# Editing a nanobody against an actinomycete thioesterase superfamily protein

The target was a thioesterase superfamily protein from Actinomycetes.

Target sequence: MAVYRHRVRYHEADAQGFLFNSRYLELADVAMTEFFRSLGWPYRELIACGADPAVVSAHVTYVKPARFDDVLDVDVRCSRVGRSSFQLDMTVTRDADTIALMELVYVNVDAEAARSRPLPEAVAEVLRECAARSANDGEDG

Starting nanobody, numbered sequentially along its chain: QLQLVESGGGLVQAGGSMRLSCAASGTSYVGGMGWHRQAPGKQRELVARIYLKVTYYDDSVKGRFTISRDNTKNTVYLQMNSLKVEDTAVYYCAAYARYDSDEYGGYSQYWGQGTQVTVSS

Co-folded model of the target and the binder:
Amino acid sequence: MAVYRHRVRYHEADAQGFLFNSRYLELADVAMTEFFRSLGWPYRELIACGADPAVVSAHVTYVKPARFDDVLDVDVRCSRVGRSSFQLDMTVTRDADTIALMELVYVNVDAEAARSRPLPEAVAEVLRECAARSANDGEDG
Amino acid sequence: QLQLVESGGGLVQAGGSMRLSCAASGTSYVGGMGWHRQAPGKQRELVARIYLKVTYYDDSVKGRFTISRDNTKNTVYLQMNSLKVEDTAVYYCAAYARYDSDEYGGYSQYWGQGTQVTVSS
Repeated sequence: MAVYRHRVRYHEADAQGFLFNSRYLELADVAMTEFFRSLGWPYRELIACGADPAVVSAHVTYVKPARFDDVLDVDVRCSRVGRSSFQLDMTVTRDADTIALMELVYVNVDAEAARSRPLPEAVAEVLRECAARSANDGEDG
Repeated sequence: QLQLVESGGGLVQAGGSMRLSCAASGTSYVGGMGWHRQAPGKQRELVARIYLKVTYYDDSVKGRFTISRDNTKNTVYLQMNSLKVEDTAVYYCAAYARYDSDEYGGYSQYWGQGTQVTVSS
């Protein structure tokens, strides 16, 4: 199920009329925030409990172009949970068409120390449950 | 639009038990659900939260309260045992949900109207 629905704005399109490639990373950031909100952590509460995710790797596959005024859905799955890191896999669709696929790896950081730190157990546990559910959904489909 | 309807509050003696219920209705996709409480003169605080099989409890209620959810009815329950006078508060059901039709954006938080729990000594 999509966690975020976005209408492509005029200023987001490049000279070719396509949603500019870097804008997909902005969609990914909003989708990550909405994913955690759906789990009960508005971003401020997520940070307050000790989870401050920073992107350490992003891989974007651009399948089809999106254009001004297109309506895009962003779906988020958790595919991996480590001690201090996790991966979110995101699918951008327009109706039934896949527009882009994104794989983002996050590390929980202490921003002042610029160092990684373990995920809070409450967050890690929810992410593991999400990852287990995503695996089952793929097997059913 | 998502609506949350609480029930089960009332007056109980210290050491007693009470069960709160909250039914979510509407056409929204419902994510995490939980209970907050607000005692007189205090800020509203999280009591318990549930998403799928994962639960969270505030330290003040851990071991005494149990949150559970019936996903087929979108109903969340709070079983409160070994109640103390300091548990006296208005208890609010909360849920995060996304309206699935033509709305843009992400999830919003919804609140019930609250139910009073009074624990007497």

All structures and effects described here came from a structure prediction model, not from measurement, and real binding may differ.

## Mutant 1: D102→P

The first edit replaced an aspartate in the binder's CDR3 loop with proline. D102 had no assignable contacts, because the starting design could not be placed reliably on the target.

The mutant scored above the start and became the running best, the parent of each new mutant until outscored. It took up a defined position, with P102 grazing target R5 and V71. Proline restricts the backbone, so it may have helped by steadying the loop.

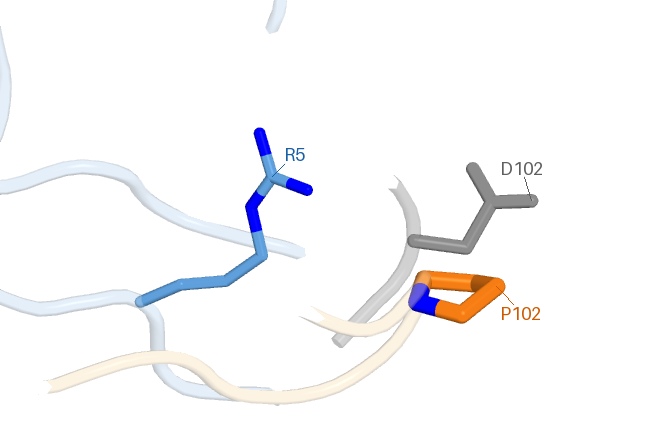
D102→P is shown near target R5, with the old side chain gray, the new one orange and target residues blue. Each close-up shows one of several predicted models, with close polar atoms joined by dashes; some don't hold up in repeat predictions, and the text doesn't count them.

## Mutant 2: G106→H

Binder G106, in CDR3, lightly touched target V3 and E34. Histidine here was expected to reduce affinity greatly, and the edit was dropped. No reliable complex emerged, perhaps because the loop needed glycine's small size or backbone freedom to fit between the target's strand and helix.

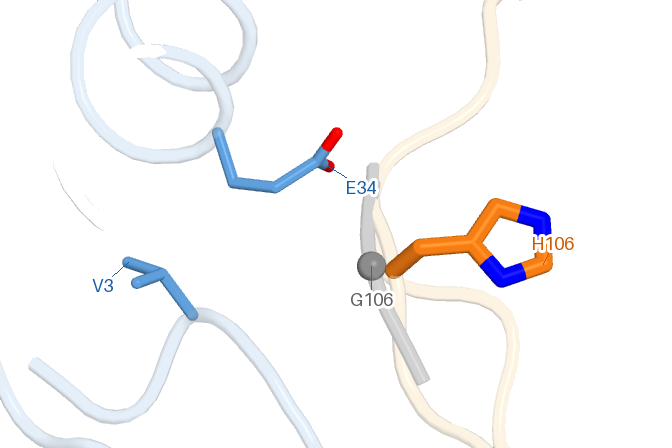
G106→H is shown with target V3 and E34.

## Mutant 3: Y29→P + L52→I + G106→D

These edits spanned all three binder loops. Y29 in CDR1 rested on target M1, L52 in CDR2 lay against target E129 and R133, and G106 brushed target V3 and E34.

The mutant scored far below the running best and was discarded. Its placement was uncertain. Losing G106 again was a plausible cause, although proline could also have distorted CDR1.

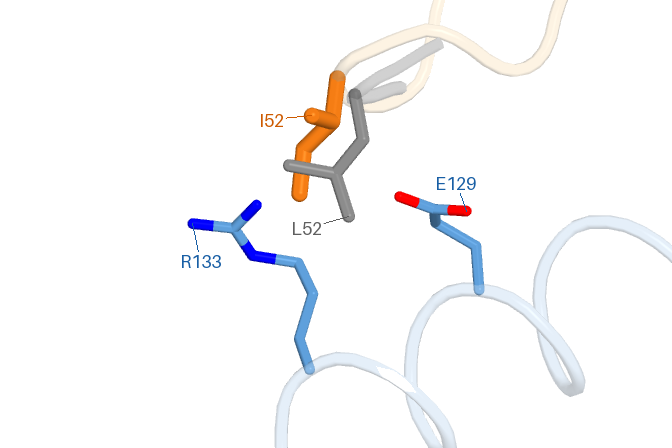
L52→I is overlaid on the running best's pose, beside target E129 and R133.

## Mutant 4: L52→Q + Y107→R

Binder L52, against target E129 and R133, became glutamine, while Y107 in CDR3 became arginine. The tyrosine had nestled among target V3, R37 and S38 and made a backbone hydrogen bond to target E34.

The pair was expected to hurt badly and was not kept. The model found no convincing arrangement. One possible reason was that arginine replaced a packed ring with a positive charge close to target R37.

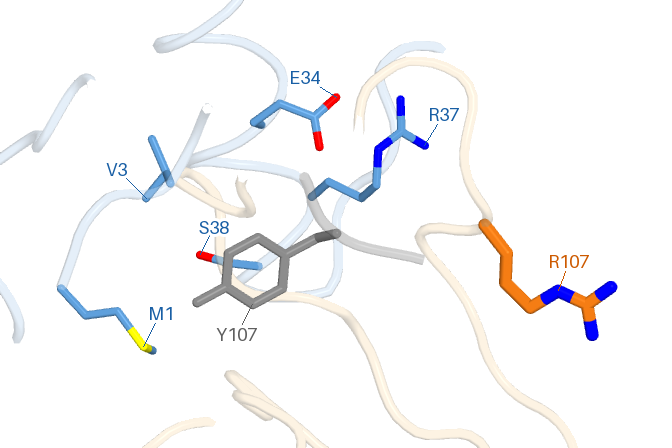
Y107→R is overlaid on the running best's pose, among target V3, E34, R37 and S38.

## Mutant 5: L52→G + Y104→T

Both edits shrank binder side chains. L52 leaned on the target helix bearing E129 and R133, whereas Y104 in CDR3 only skimmed target R5.

This mutant scored above the running best, so both edits joined P102. G52 and T104 made only faint contact with the same partners, but binder K53 gained a backbone hydrogen bond to target E129. Glycine may have let CDR2 settle against the helix, though neither edit was tested alone.

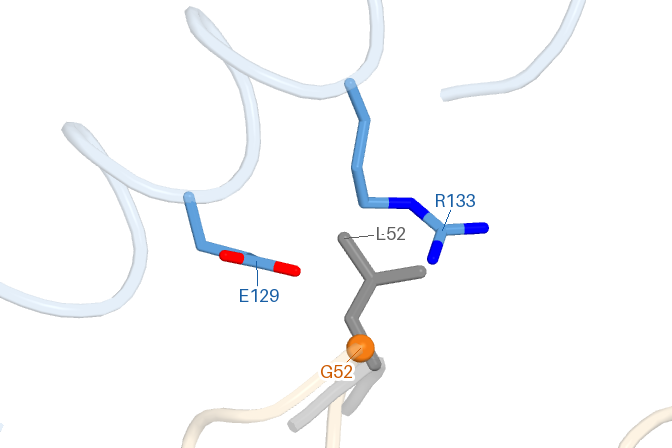
L52→G is shown beside target E129 and R133.

## Mutant 6: R49→I + P102→Q + Y107→M

Binder R49, in CDR2, lay against target G40 and W41, hydrogen-bonded to the G40 backbone and formed a salt bridge with target E45. It was changed along with P102, near target R5 and V71, and Y107, which engaged target V3, E34, R37 and S38.

A large reduction in affinity was expected, and the edits were abandoned. Contacts could not be assigned. Removing a charge, a loop restraint and a ring together left several possible causes.

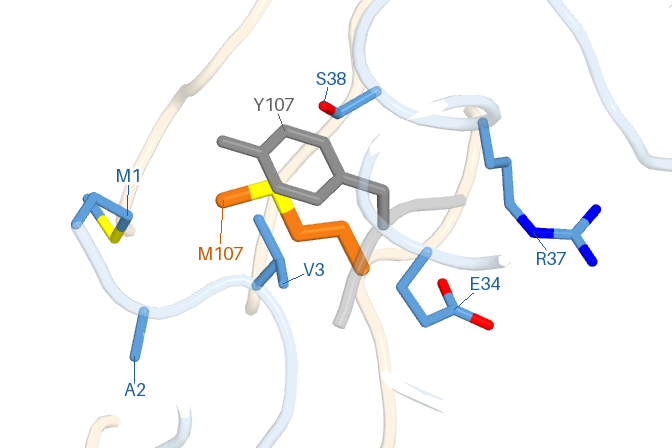
Y107→M is shown among target V3, E34, R37 and S38.

## Mutant 7: Y96→Q + S101→D

In the binder's CDR3, Y96 pressed against target R37, G40 and P42, and S101 made a backbone hydrogen bond to target R5.

The double mutant scored far below the running best and was set aside without a dependable pose. Glutamine probably could not replace the ring's broad packing surface, although the aspartate might also have disturbed the loop.

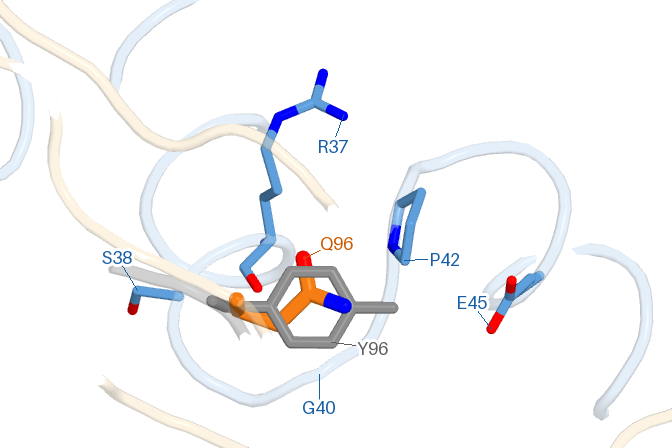
Y96→Q is shown with target R37, G40 and P42.

## Mutant 8: R98→Y

Binder R98, in CDR3, hydrogen-bonded to the backbone of target A2 and V3 and rested on V3, while sitting near the like charge of target R5.

Tyrosine was expected to hurt greatly, so arginine stayed. The mutant had no settled placement. Arginine's reach and hydrogen bond donors apparently mattered more than any repulsion from target R5.

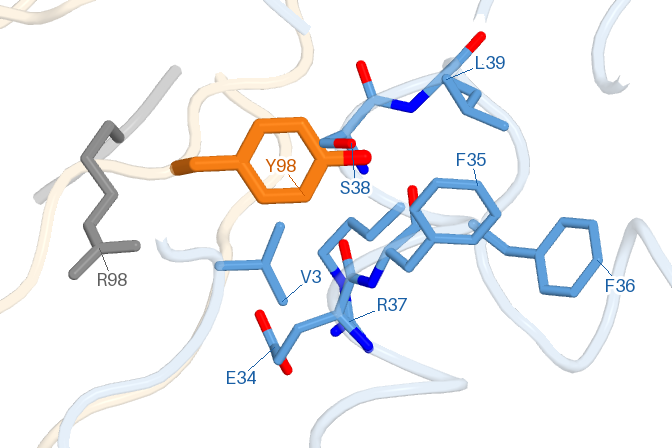
R98→Y is overlaid on the running best's pose, with target V3 and E34 through L39.

## Mutant 9: Y29→F + R98→Y + E103→Y

Binder R98, bonded to the backbone of target A2 and V3, was replaced again. The accompanying edits altered Y29, on target M1, and E103 in CDR3, which formed a salt bridge with target R7.

The combination scored far below the running best and was dropped. F29 still met target M1, Y98 lay on target A2 and V3, and Y103 lay on target R7. Binder D100 even gained a salt bridge with target R5. However, the hydrogen bonds from position 98 and the salt bridge from 103 were gone, suggesting that packing was a poor substitute for them.

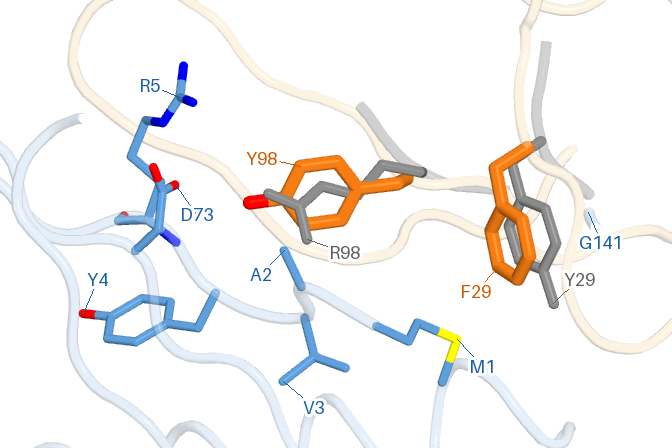
R98→Y and Y29→F are shown with target M1 through R5.

## Mutant 10: R49→H

Histidine replaced binder R49, the partner of target G40, W41 and E45. The edit was expected to reduce affinity and was not retained.

H49 still touched target G40 and hydrogen-bonded to the backbone of target L39, but lost W41 and E45. Elsewhere, binder Y107 gained a backbone hydrogen bond to target R37, while binder K53 lost its bond to target E129. Shorter and mostly uncharged, histidine probably suffered from giving up the salt bridge.

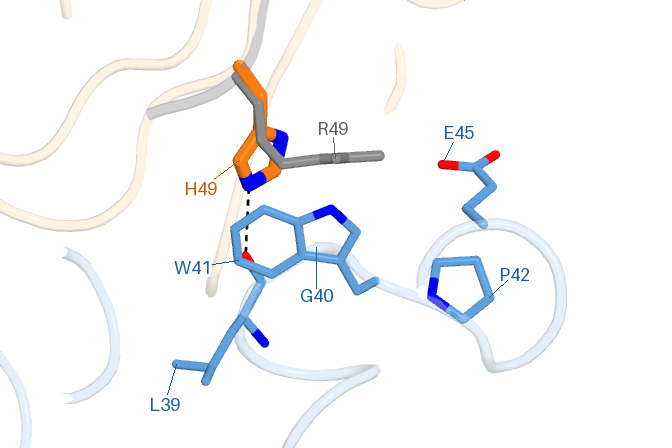
R49→H is shown with target L39, G40, W41 and E45.

## Mutant 11: Y56→F + D100→R + Y107→F

Binder Y56, in CDR2, sat against target W41 and A122. In CDR3, D100 grazed target R5, and Y107 contacted target V3, E34, R37 and S38.

Together the edits were expected to hurt severely, and none was kept. No trustworthy pose remained. Since both rings survived, repulsion between binder R100 and target R5 was a reasonable suspect, but either lost hydroxyl could also have mattered.

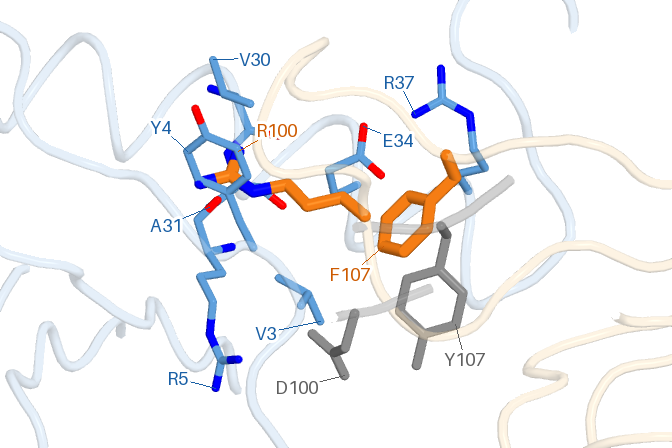
Y107→F and D100→R are overlaid on the running best's pose, near target V3, R5, E34 and R37.

## Mutant 12: Y51→R + Y107→H

Binder Y51, in CDR2, lay among target L39, V126, E129, C130 and R133, while Y107 occupied its site by target V3, R37 and S38.

Scoring far below the running best, this mutant was discarded. It could not be positioned with confidence. Arginine probably suited the partly hydrophobic patch poorly, especially beside target R133, though the histidine's share was unknown.

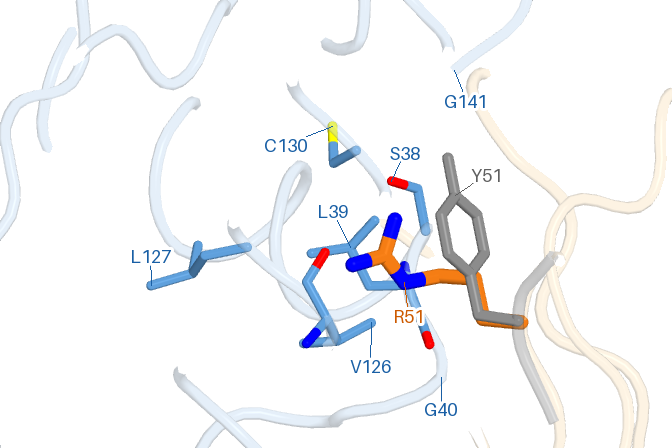
Y51→R is overlaid on the running best's pose, near target L39, V126 and C130.

## Mutant 13: V54→L

Binder V54, in CDR2, fitted against E125, V126 and E129 on a target helix. Leucine added just one carbon, yet was expected to reduce affinity sharply, so valine stayed. The predicted complex became unreliable, suggesting that this spot required a compact, beta-branched shape as well as hydrophobicity.

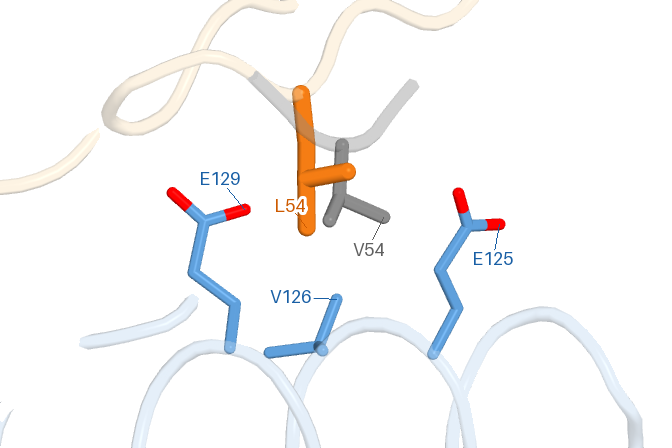
V54→L is shown against target E125, V126 and E129.

## Mutant 14: D100→W + G105→D

Both of these binder CDR3 positions faced target R5. D100 touched it lightly, and G105 shared a backbone-to-backbone hydrogen bond with it.

The mutant scored far below the running best and was rejected. With no credible pose, contacts could not explain the result. Tryptophan's bulk or the relocated negative charge might have disrupted the loop.

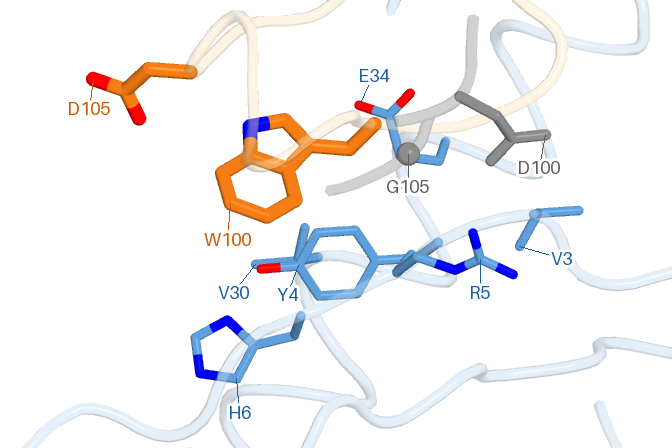
D100→W and G105→D are overlaid on the running best's pose, near target V3 through H6 and E34.

## Mutant 15: Y29→H + G31→N + R98→S

In the binder's CDR1, Y29 covered target M1 and G31 brushed target S38. In CDR3, R98 held the backbone of target A2 and V3.

These edits were expected to hurt greatly and were left behind. The binder's position was unresolved. Serine was probably too short to reproduce arginine's bonds, although the CDR1 edits could have contributed.

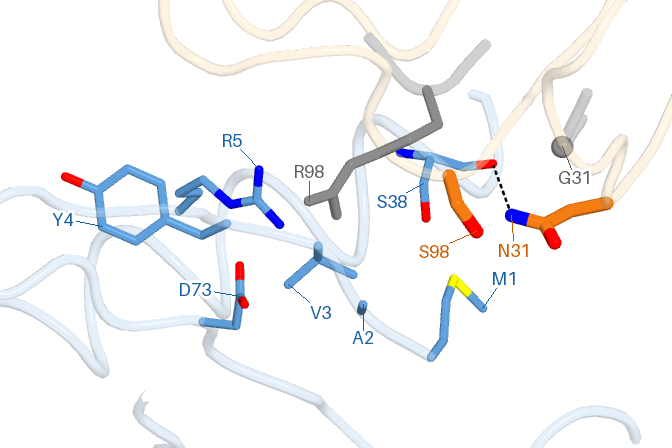
R98→S and G31→N are shown with target A2, V3, R5 and S38.

## Mutant 16: R49→K

Lysine replaced binder R49, preserving the positive charge next to target G40, W41 and E45. The edit was expected to enhance affinity greatly, and it joined P102, G52 and T104 in the running best.

K49 kept the hydrogen bond to the target G40 backbone, the contact with W41 and the salt bridge with E45, losing only the packing against G40. These contacts did not explain so large a gain, though the slimmer side chain may have fitted with less strain.

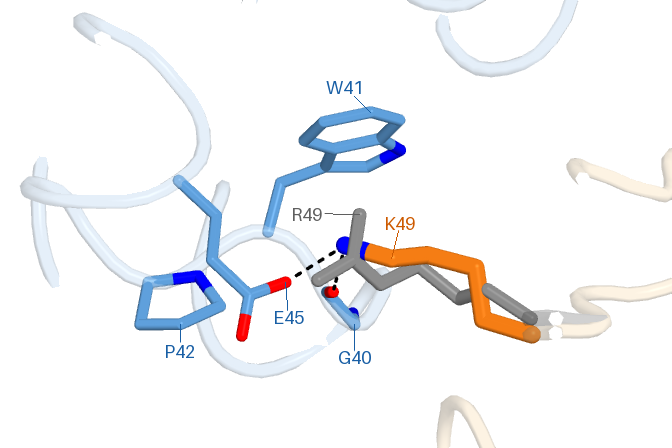
R49→K is shown with target G40, W41 and E45.

## Mutant 17: G31→A

This edit added a methyl group to binder G31, which lay just within reach of target S38. The mutant scored far below the running best, and glycine was retained. No clear binding arrangement survived. CDR1 may have lacked room for a side chain here, or needed a backbone shape that favored glycine.

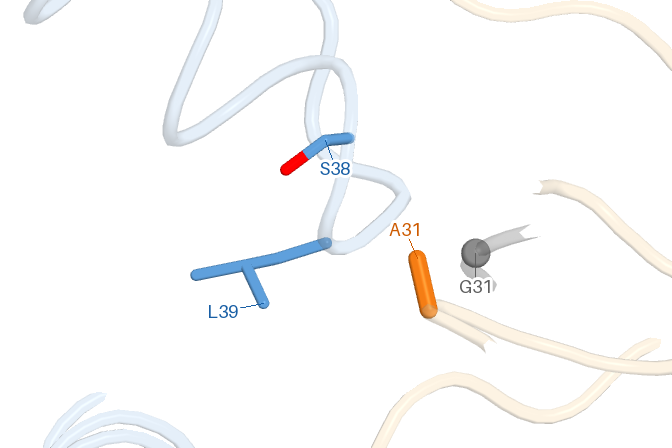
G31→A is shown beside target S38 and L39.

## Mutant 18: G52→R + Y96→F + G105→L

Binder G52 skimmed target E129 and R133, Y96 rested on target R37, G40 and P42, and G105 paired its backbone with that of target R5.

The mutant scored above the running best, and all three edits were kept. R52 lay along target E129, R133 and D140, forming a salt bridge with D140 despite the like charge of R133. F96 preserved the ring's contacts. L105 kept the backbone bond and added packing against target A2, V3, Y4 and R5.

Elsewhere, binder D100 gained a salt bridge with target R5, binder R98 was no longer close to that residue's charge, and binder K53 lost its backbone bond to target E129. The added packing and charge pairing probably helped, but no single edit could be credited.

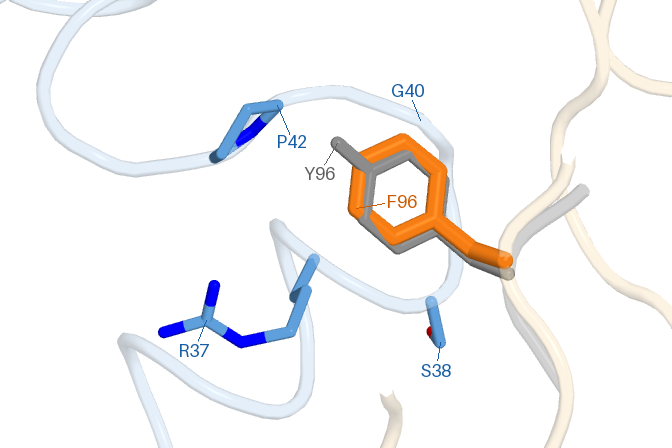
Y96→F is shown with target R37, G40 and P42.

## The combined edits: R49→K + L52→R + Y96→F + D102→P + Y104→T + G105→L

Mutant 18 was the overall best. It scored far above the start, and its interface was predicted with confidence.

Final sequence: QLQLVESGGGLVQAGGSMRLSCAASGTSYVGGMGWHRQAPGKQRELVAKIYRKVTYYDDSVKGRFTISRDNTKNTVYLQMNSLKVEDTAVYYCAAFARYDSPETLGYSQYWGQGTQVTVSS

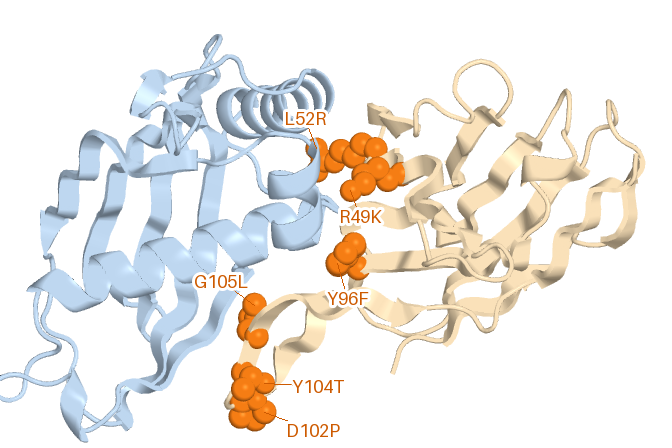
The whole final complex is shown with the target pale blue, the binder pale orange and side chains differing from the start as orange spheres.

## What this target wanted from a binder

The predictions favored a CDR3 that followed the target's N-terminal strand. Binder R98 hydrogen-bonded to the target A2 backbone, S101 and L105 made backbone bonds to target R5, and the acidic D100 and E103 paired with target R5 and R7. Proline suited binder position 102, and leucine at 105 supplied hydrophobic packing. Aromatic rings at binder 96 and 107 covered the surface around target R37.

In CDR2, the predictions favored a positive charge at 49 facing target E45, with lysine well ahead of arginine. Binder Y51, a compact V54 and Y56 covered the target helix from A122 to C130, along with nearby L39 and W41. Binder position 52 appeared permissive, since both glycine and arginine occurred in improved mutants.

The clearest things to avoid came from single binder edits: alanine at G31, histidine at G106 or position 49, leucine at V54, and tyrosine at R98. Every replacement of binder Y29, Y51, D100 or Y107 also fared poorly, but always alongside other edits, so the predictions argued less firmly for keeping those residues.